# Designing a minibinder against ribosome-binding factor A

A tyrosine projects from a β-strand of ribosome-binding factor A from the Parcubacteria group, offering a ring to pack against and a hydroxyl for hydrogen bonding. An 83-residue, three-helix minibinder covers it and reaches across to the target's C-terminal helix.

Target sequence: MSNRVVPQDGIPLRGKKVNSLLEREISKIILRDLAFSPEILVTLTRVEATSNLIEAKVYISVYPEKKSDEVIKNLNREVHDIQKKINKLLRMRPVPRIRFVKDEIISHAGKIEQLLSQLKKDEK

Starting binder: SEQLRRVLEKFQEIFKSYLKEYPSKSDEEVKQLAKDFYNDLLKLFKDNGFENAEEIADHFFKFFVAQGEKLKAEKEAEEAAAQ

Predicted complex (target, then binder):
């Protein structure tokens, strides 16, 4: 009847599944297994695996911004242990090598400012 | 502390749940989605005693919109390529 699961962009489709899986598992590890100073808020914003699934960039946003470089350095120092946990949890092949990078807003600045300004104008 | 970890878990859940809906929204619908995200985030941090709750919400709002717009553009490109 239906034979449609033909990926239009096979590599990107597989990459999206890997990205989602890594996002979920890395977020759990960061939140539960790593300690940050109480004044530092860390969130994972996205994961971008390469098309060949050898590597994956894990984008991290940090508040306050001035702590970003320190947090990224610390995460990458722990990356070997985080990778081991991910490898044990994931049975897929290949399991991309992850590294943490600072998420920098280099696009959409106009849209961001428009939306933020509009929502604050509507508030009292 | 355990309370701080619960706040961070809720923060991550809010971020992810709103971001999941972002690609399906028109530009007009994004305005309300972004407002709801901001207000939920602001409330979470205010309710838990963060004096700088607005600064925190402002900070992560920017990353939320940037990532949401990127995901929306990727979805539109995939749909165009599928035709």
């Amino acid at each position: 009847m239906s034979n449609r699961v033909v990926p239009q962009d096979g590599i990107p489709l597989r990459g999206k599944k890997v990205n989602s899986l890594l996002e979920r598992e890395i977020s759990k590890i960061i939140l539960r297994d790593l300690a940050f100073s109480p004044e530092i808020l860390v969130t994972l914003t996205r994961v971008e695996a390469t098309s060949n699934l050898i590597e994956a960039k894990v984008y991290i946003s940090v508040y306050p911004e001035k702590k970003s470089d320190e947090v990224i350095k610390n995460l990458n120092r722990e990356v070997h242990d985080i990778q081991k946990k991910i490898n044990k949890l994931l049975r897929m092949r290949p399991v991309p090598r992850i590294r943490f990078v600072k998420d920098e807003i280099i696009s959409h600045a106009g849209k961001i400012e428009q939306l933020l300004s509009q929502l604050k104008k509507d508030e009292k | 502390s355990e309370q701080l970890r619960r706040v961070l878990e809720k923060f991550q859940e809010i971020f992810k749940s709103y971001l999941k809906e972002y690609p399906s929204k028109s530009d007009e619908e994004v305005k309300q989605l972004a407002k709801d995200f901001y207000n939920d985030l602001l409330k979470l941090f205010k309710d838990n005693g963060f004096e700088n709750a607005e600064e925190i919400a402002d900070h992560f709002f920017k990353f939320f919109v940037a990532q949401g717009e990127k995901l929306k553009a990727e979805k539109e490109a995939e749909e165009a390529a599928a035709q």

Every structure and change in binding described here is a computer prediction, not a measurement. Each trial makes one mutation in the baseline, the best binder so far, and only an improvement is carried forward.

## Helix 1 and the edge of the sheet

Trial 1. Binder F11 rests against target T43 on a β-strand. What does F11->Q do?

Result: Predicted affinity increases, and this becomes the baseline. Q11 only grazes target L41, V42 and T43, but binder Q12 gains packing against target S27 and L44. Removing the bulky ring may let helix 1 settle more closely.

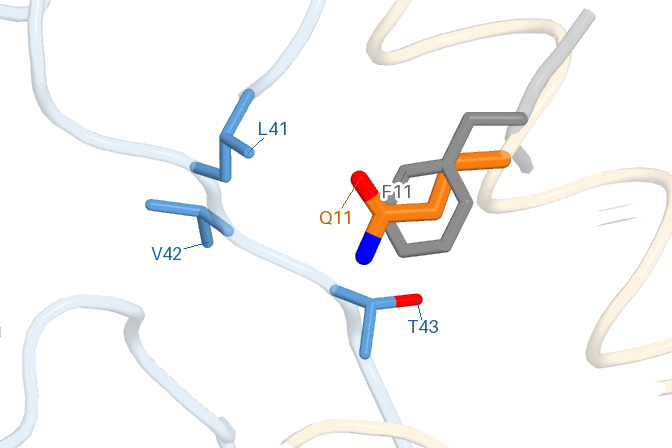
F11->Q beside target L41, V42 and T43, with the old side chain gray, the new one orange and target residues blue. In every panel, a dashed line is a polar contact in that particular model; only those that persist from model to model count as bonds in the text.

Trial 2. Near the start of helix 1, binder L4 touches P38 in a target loop. How does L4->V fare?

Result: Predicted affinity decreases. V4 hardly reaches target P38 and L41, and binder Q12 loses its hydrogen bond to the target's L44 backbone. Valine is probably too short to engage the loop well.

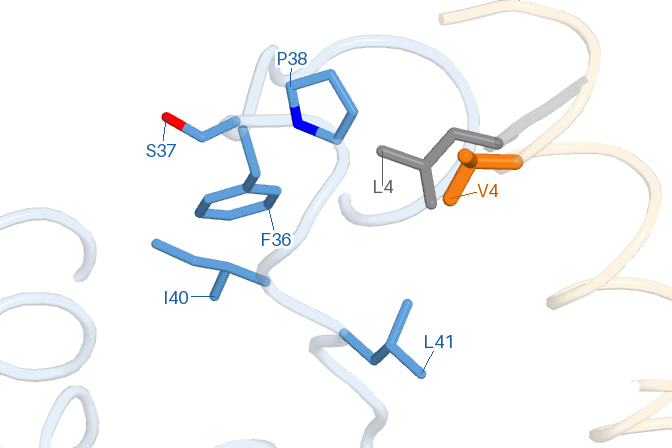
L4->V with target F36, S37, P38, I40 and L41.

## Helix 3 across the sheet and the C-terminal helix

Trial 3. The ring of binder F63 lies against target S61, D103 and I105. What follows from F63->V?

Result: There is a decrease in predicted affinity. Of those partners, V63 keeps only S61, suggesting that it cannot span the gap from the strand to the neighboring loop.

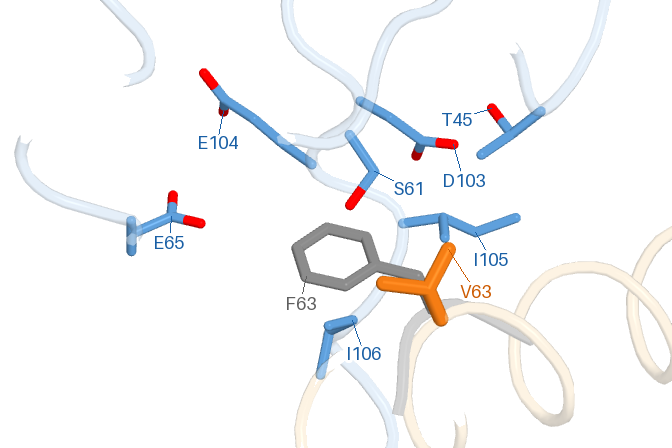
F63->V near target S61, D103 and I105.

Trial 4. What if F63->D puts a carboxylate in place of that ring, beside target S61, D103 and I105?

Result: Predicted affinity decreases sharply. D63 hydrogen-bonds to target S61 and still touches I105, but sits close to the negatively charged D103. Repulsion and the cost of partly burying a charge likely outweigh the new bond.

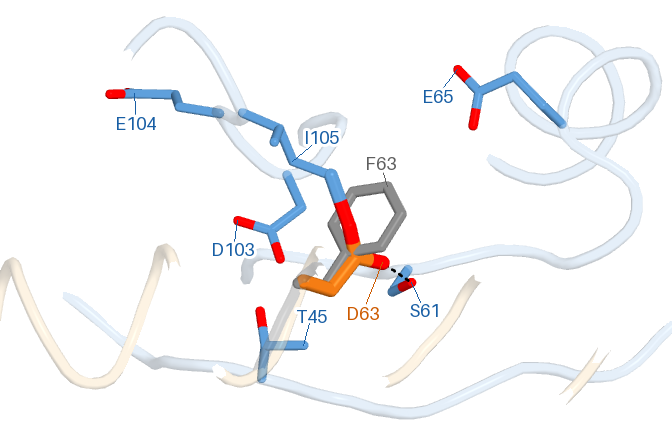
F63->D among target S61, D103 and I105.

Trial 5. Binder D58 touches target L116 and forms a salt bridge with K120 on the same target helix. What is the effect of D58->I?

Result: A large decrease in predicted affinity follows. I58 still meets L116, but the salt bridge is gone, and binder Q12 loses contacts too. Hydrophobic packing seems a poor substitute for this charge pair.

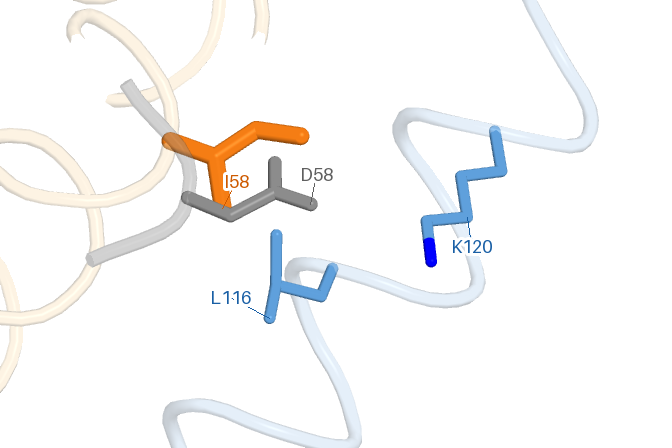
D58->I facing target L116 and K120.

Trial 6. Binder F60 sits over target L41, T43, S61 and Y63, the projecting tyrosine. How does F60->Y compare?

Result: Predicted affinity decreases greatly. Y60 contacts target T43 and hydrogen-bonds to it, but loses the other packing partners. The site probably has no room for the added hydroxyl unless the ring shifts.

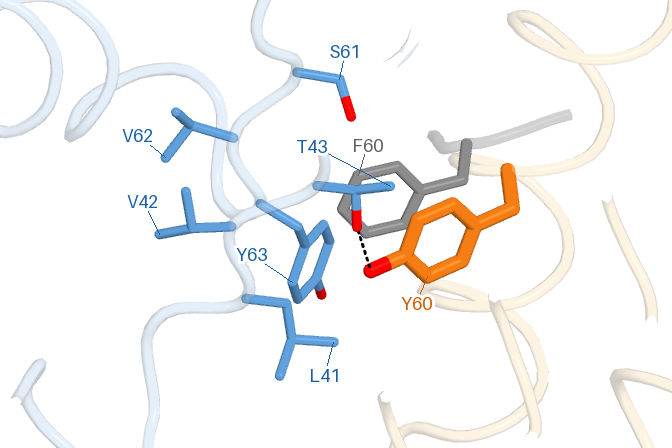
F60->Y over target L41, T43, S61 and Y63.

Trial 7. Binder E69 lies along target H108 and K111. What happens with E69->L?

Result: The mutation decreases predicted affinity. L69 makes no lasting target contact, and the salt bridge from binder D27 to target K111 also disappears. An acidic side chain presumably suits this basic patch better than a hydrocarbon.

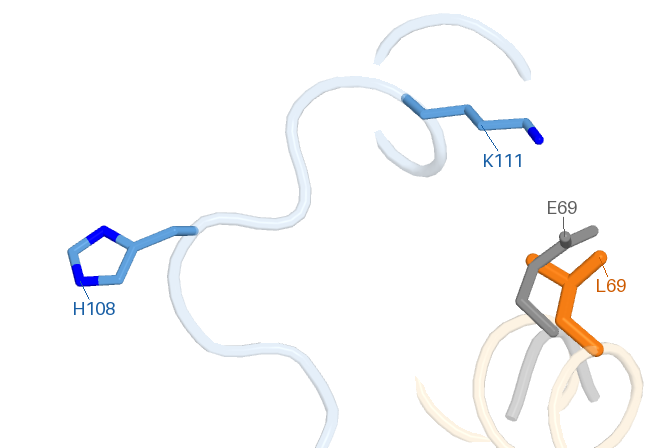
E69->L next to target H108 and K111.

## The sheet and its surroundings

Trial 8. Back on helix 1, binder L4 leans on target P38. What comes of L4->I, which keeps the size but moves the branch?

Result: Predicted affinity decreases. I4 still touches P38, while a distant salt bridge between binder K35 and target D122 is lost. The local contacts offer no clear explanation.

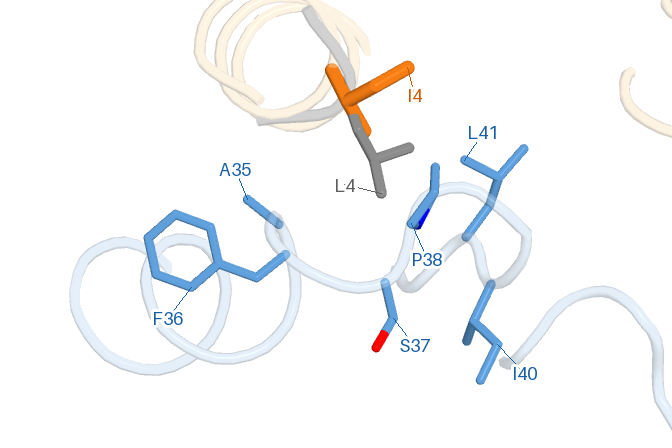
L4->I alongside target F36, S37, P38 and I40.

Trial 9. Binder K62, on helix 3, contacts target I112. How does K62->W affect binding?

Result: Predicted affinity decreases steeply, even though W62 reaches target I105, A109, I112 and E113. The contacts alone do not explain this. The large ring may crowd the target helix, or lysine's charge may be useful near E113.

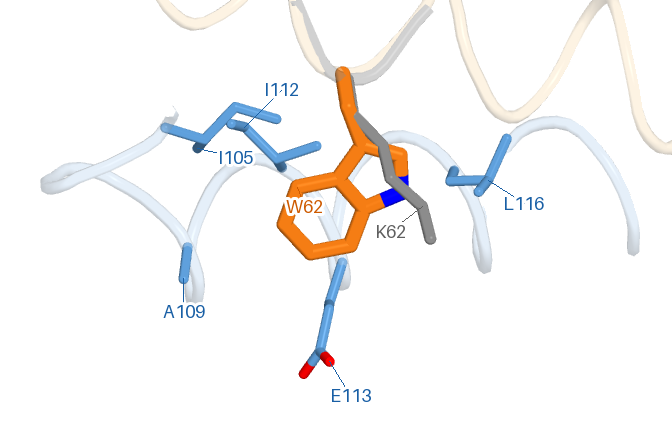
K62->W with target I105, A109, I112 and E113.

Trial 10. Binder Q3, on helix 1, has no persistent target contact. What does Q3->K do?

Result: Predicted affinity is essentially unchanged, so the baseline keeps Q3. K3 finds no partner either, which probably explains why its charge matters little.

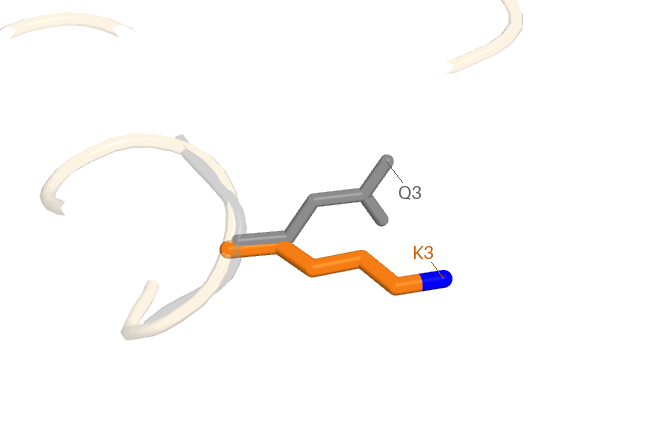
Q3->K, with no target residue close enough to draw.

Trial 11. On helix 3, binder E55 lies against target Y63 and hydrogen-bonds to it. What about E55->M?

Result: Predicted affinity holds about level, and E55 stays. M55 merely brushes Y63. The lost hydrogen bond may be worth little because water can satisfy the same groups.

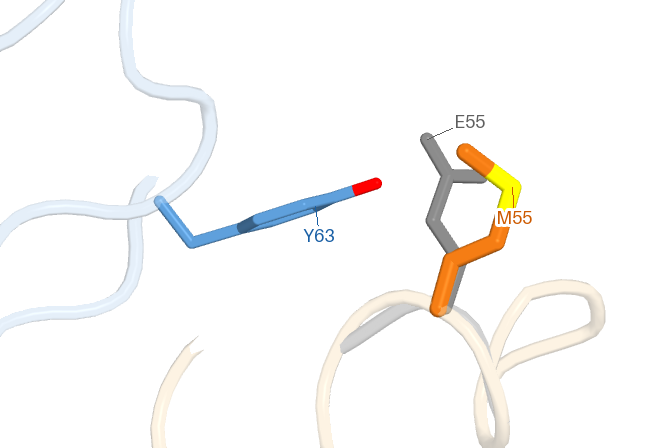
E55->M beside target Y63.

Trial 12. Binder F63 spans target S61, D103 and I105. What happens when F63->W enlarges the ring?

Result: The decrease in predicted affinity is large. W63 keeps those partners, adds target E104 and hydrogen-bonds to S61, but binder Q12 loses its hold on target S27 and L44. The extra bulk may shift the binder at the expense of helix 1.

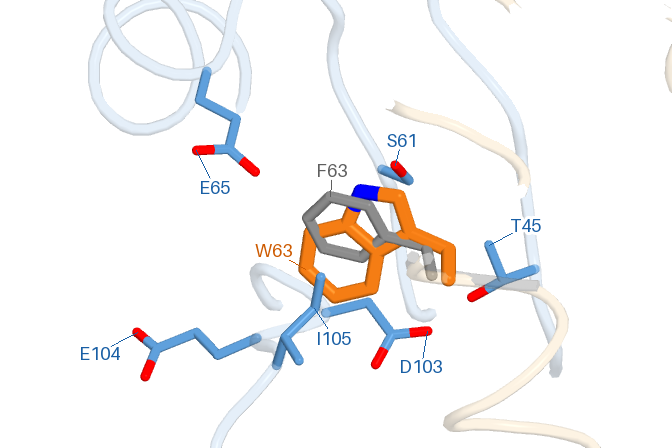
F63->W among target S61, D103, E104 and I105.

Trial 13. Binder F15, on helix 1, covers target T43 and T45. How does F15->N fare?

Result: Predicted affinity decreases. N15 has no stable contact with the target, and nearby binder Q12 trades some packing for a hydrogen bond to target S27. Asparagine is likely too short and polar to cover the threonines as the ring does.

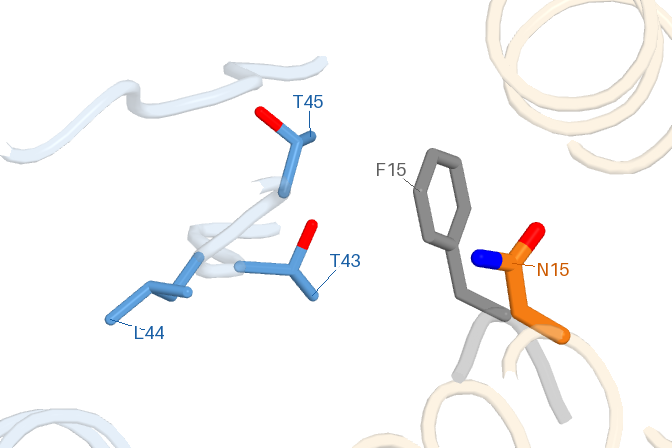
F15->N above target T43, L44 and T45.

## The outer reaches of helices 3 and 1

Trial 14. Binder A77, far along helix 3, makes no regular contact with the target. What is the effect of A77->S?

Result: There is no appreciable change in predicted affinity, and A77 remains. S77 also stays clear of the target, as fits a position outside the interface.

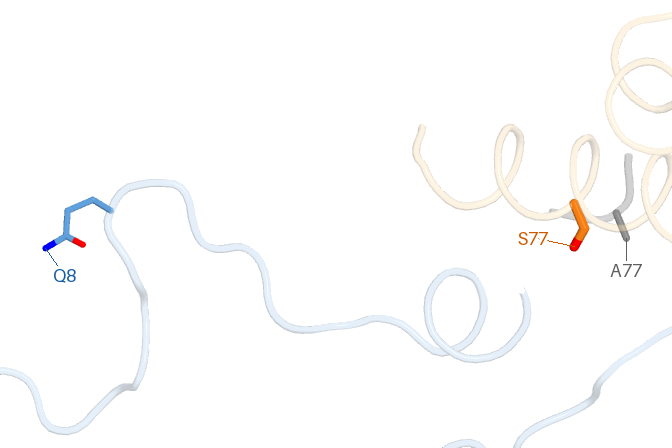
A77->S near target Q8.

Trial 15. Binder K70, on helix 3, lies against target R46. What does K70->R bring?

Result: Predicted affinity increases, and R70 joins Q11 in the baseline. R70 still rests against R46, with their positive charges close together. Arginines can stack their flat guanidinium groups despite like charge, which might help here, but the contacts do not settle the reason.

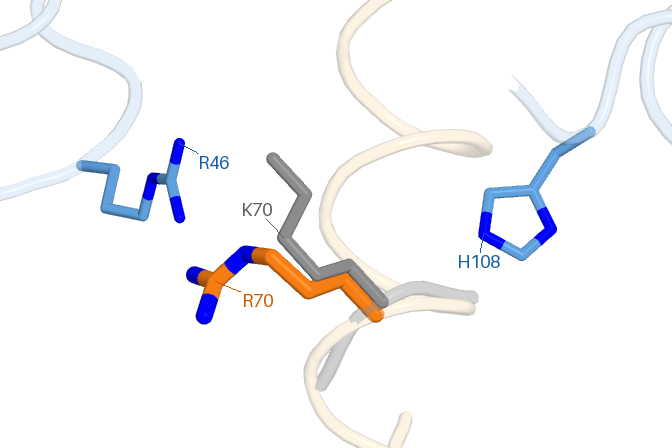
K70->R with target R46 and H108.

Trial 16. Binder L4 meets the target loop at P38. How does L4->H compare?

Result: Predicted affinity increases, and H4 enters the baseline. It nestles against target F36 and P38 and hydrogen-bonds to the backbone of S37, P38 and I40. Its ring nitrogens probably secure the loop in a way that leucine, valine and isoleucine cannot.

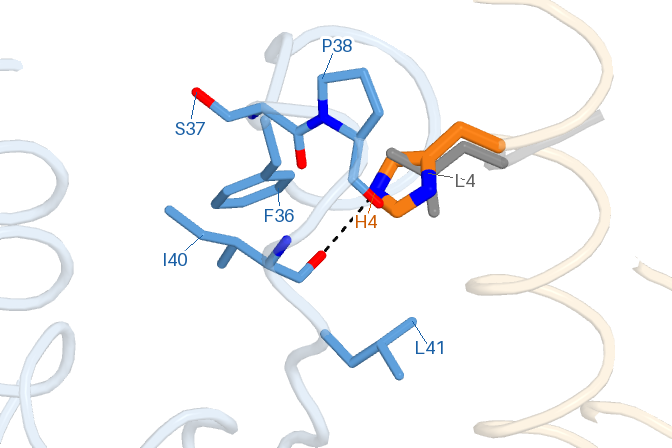
L4->H at target F36, S37, P38 and I40.

## The whole interface

The best design carries L4->H/F11->Q/K70->R. Its predicted affinity is far above that of the starting binder, and its interface is modelled with confidence. In this complex, binder Q11 hydrogen-bonds to target T43.

Final binder: SEQHRRVLEKQQEIFKSYLKEYPSKSDEEVKQLAKDFYNDLLKLFKDNGFENAEEIADHFFKFFVAQGERLKAEKEAEEAAAQ

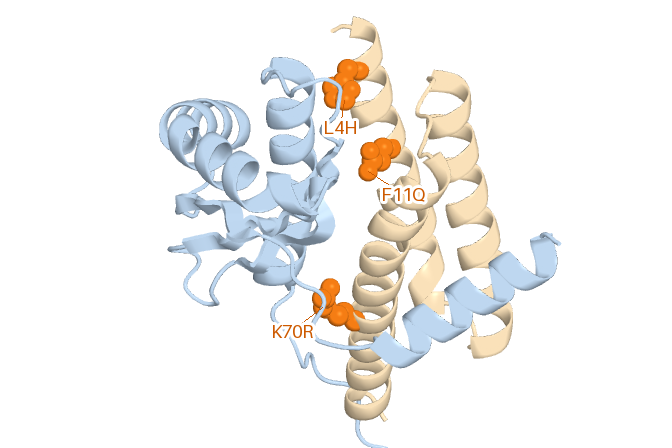
The final complex, with the target pale blue, the binder pale orange and the side chains from L4->H/F11->Q/K70->R as orange spheres.

Over the target's sheet, the predictions favor phenylalanine at binder positions 15, 60 and 63. Along helix 1 they also favor glutamine at 11, beside target T43, and histidine at 4, where it can bond to the loop backbone. Facing the target's C-terminal helix, they favor acidic side chains at binder positions 58 and 69, opposite target K120 and K111. Arginine is preferred to lysine at binder position 70, while positions 3, 55 and 77 tolerate the mutations tried.

The predictions argue against replacing those two acids with hydrophobic residues, putting β-branched side chains at binder position 4, or swapping the rings at 15 and 63 for small side chains, especially an acid next to target D103. They also disfavor tyrosine at binder position 60 and tryptophan at 62 or 63, where added contacts come with much weaker predicted binding.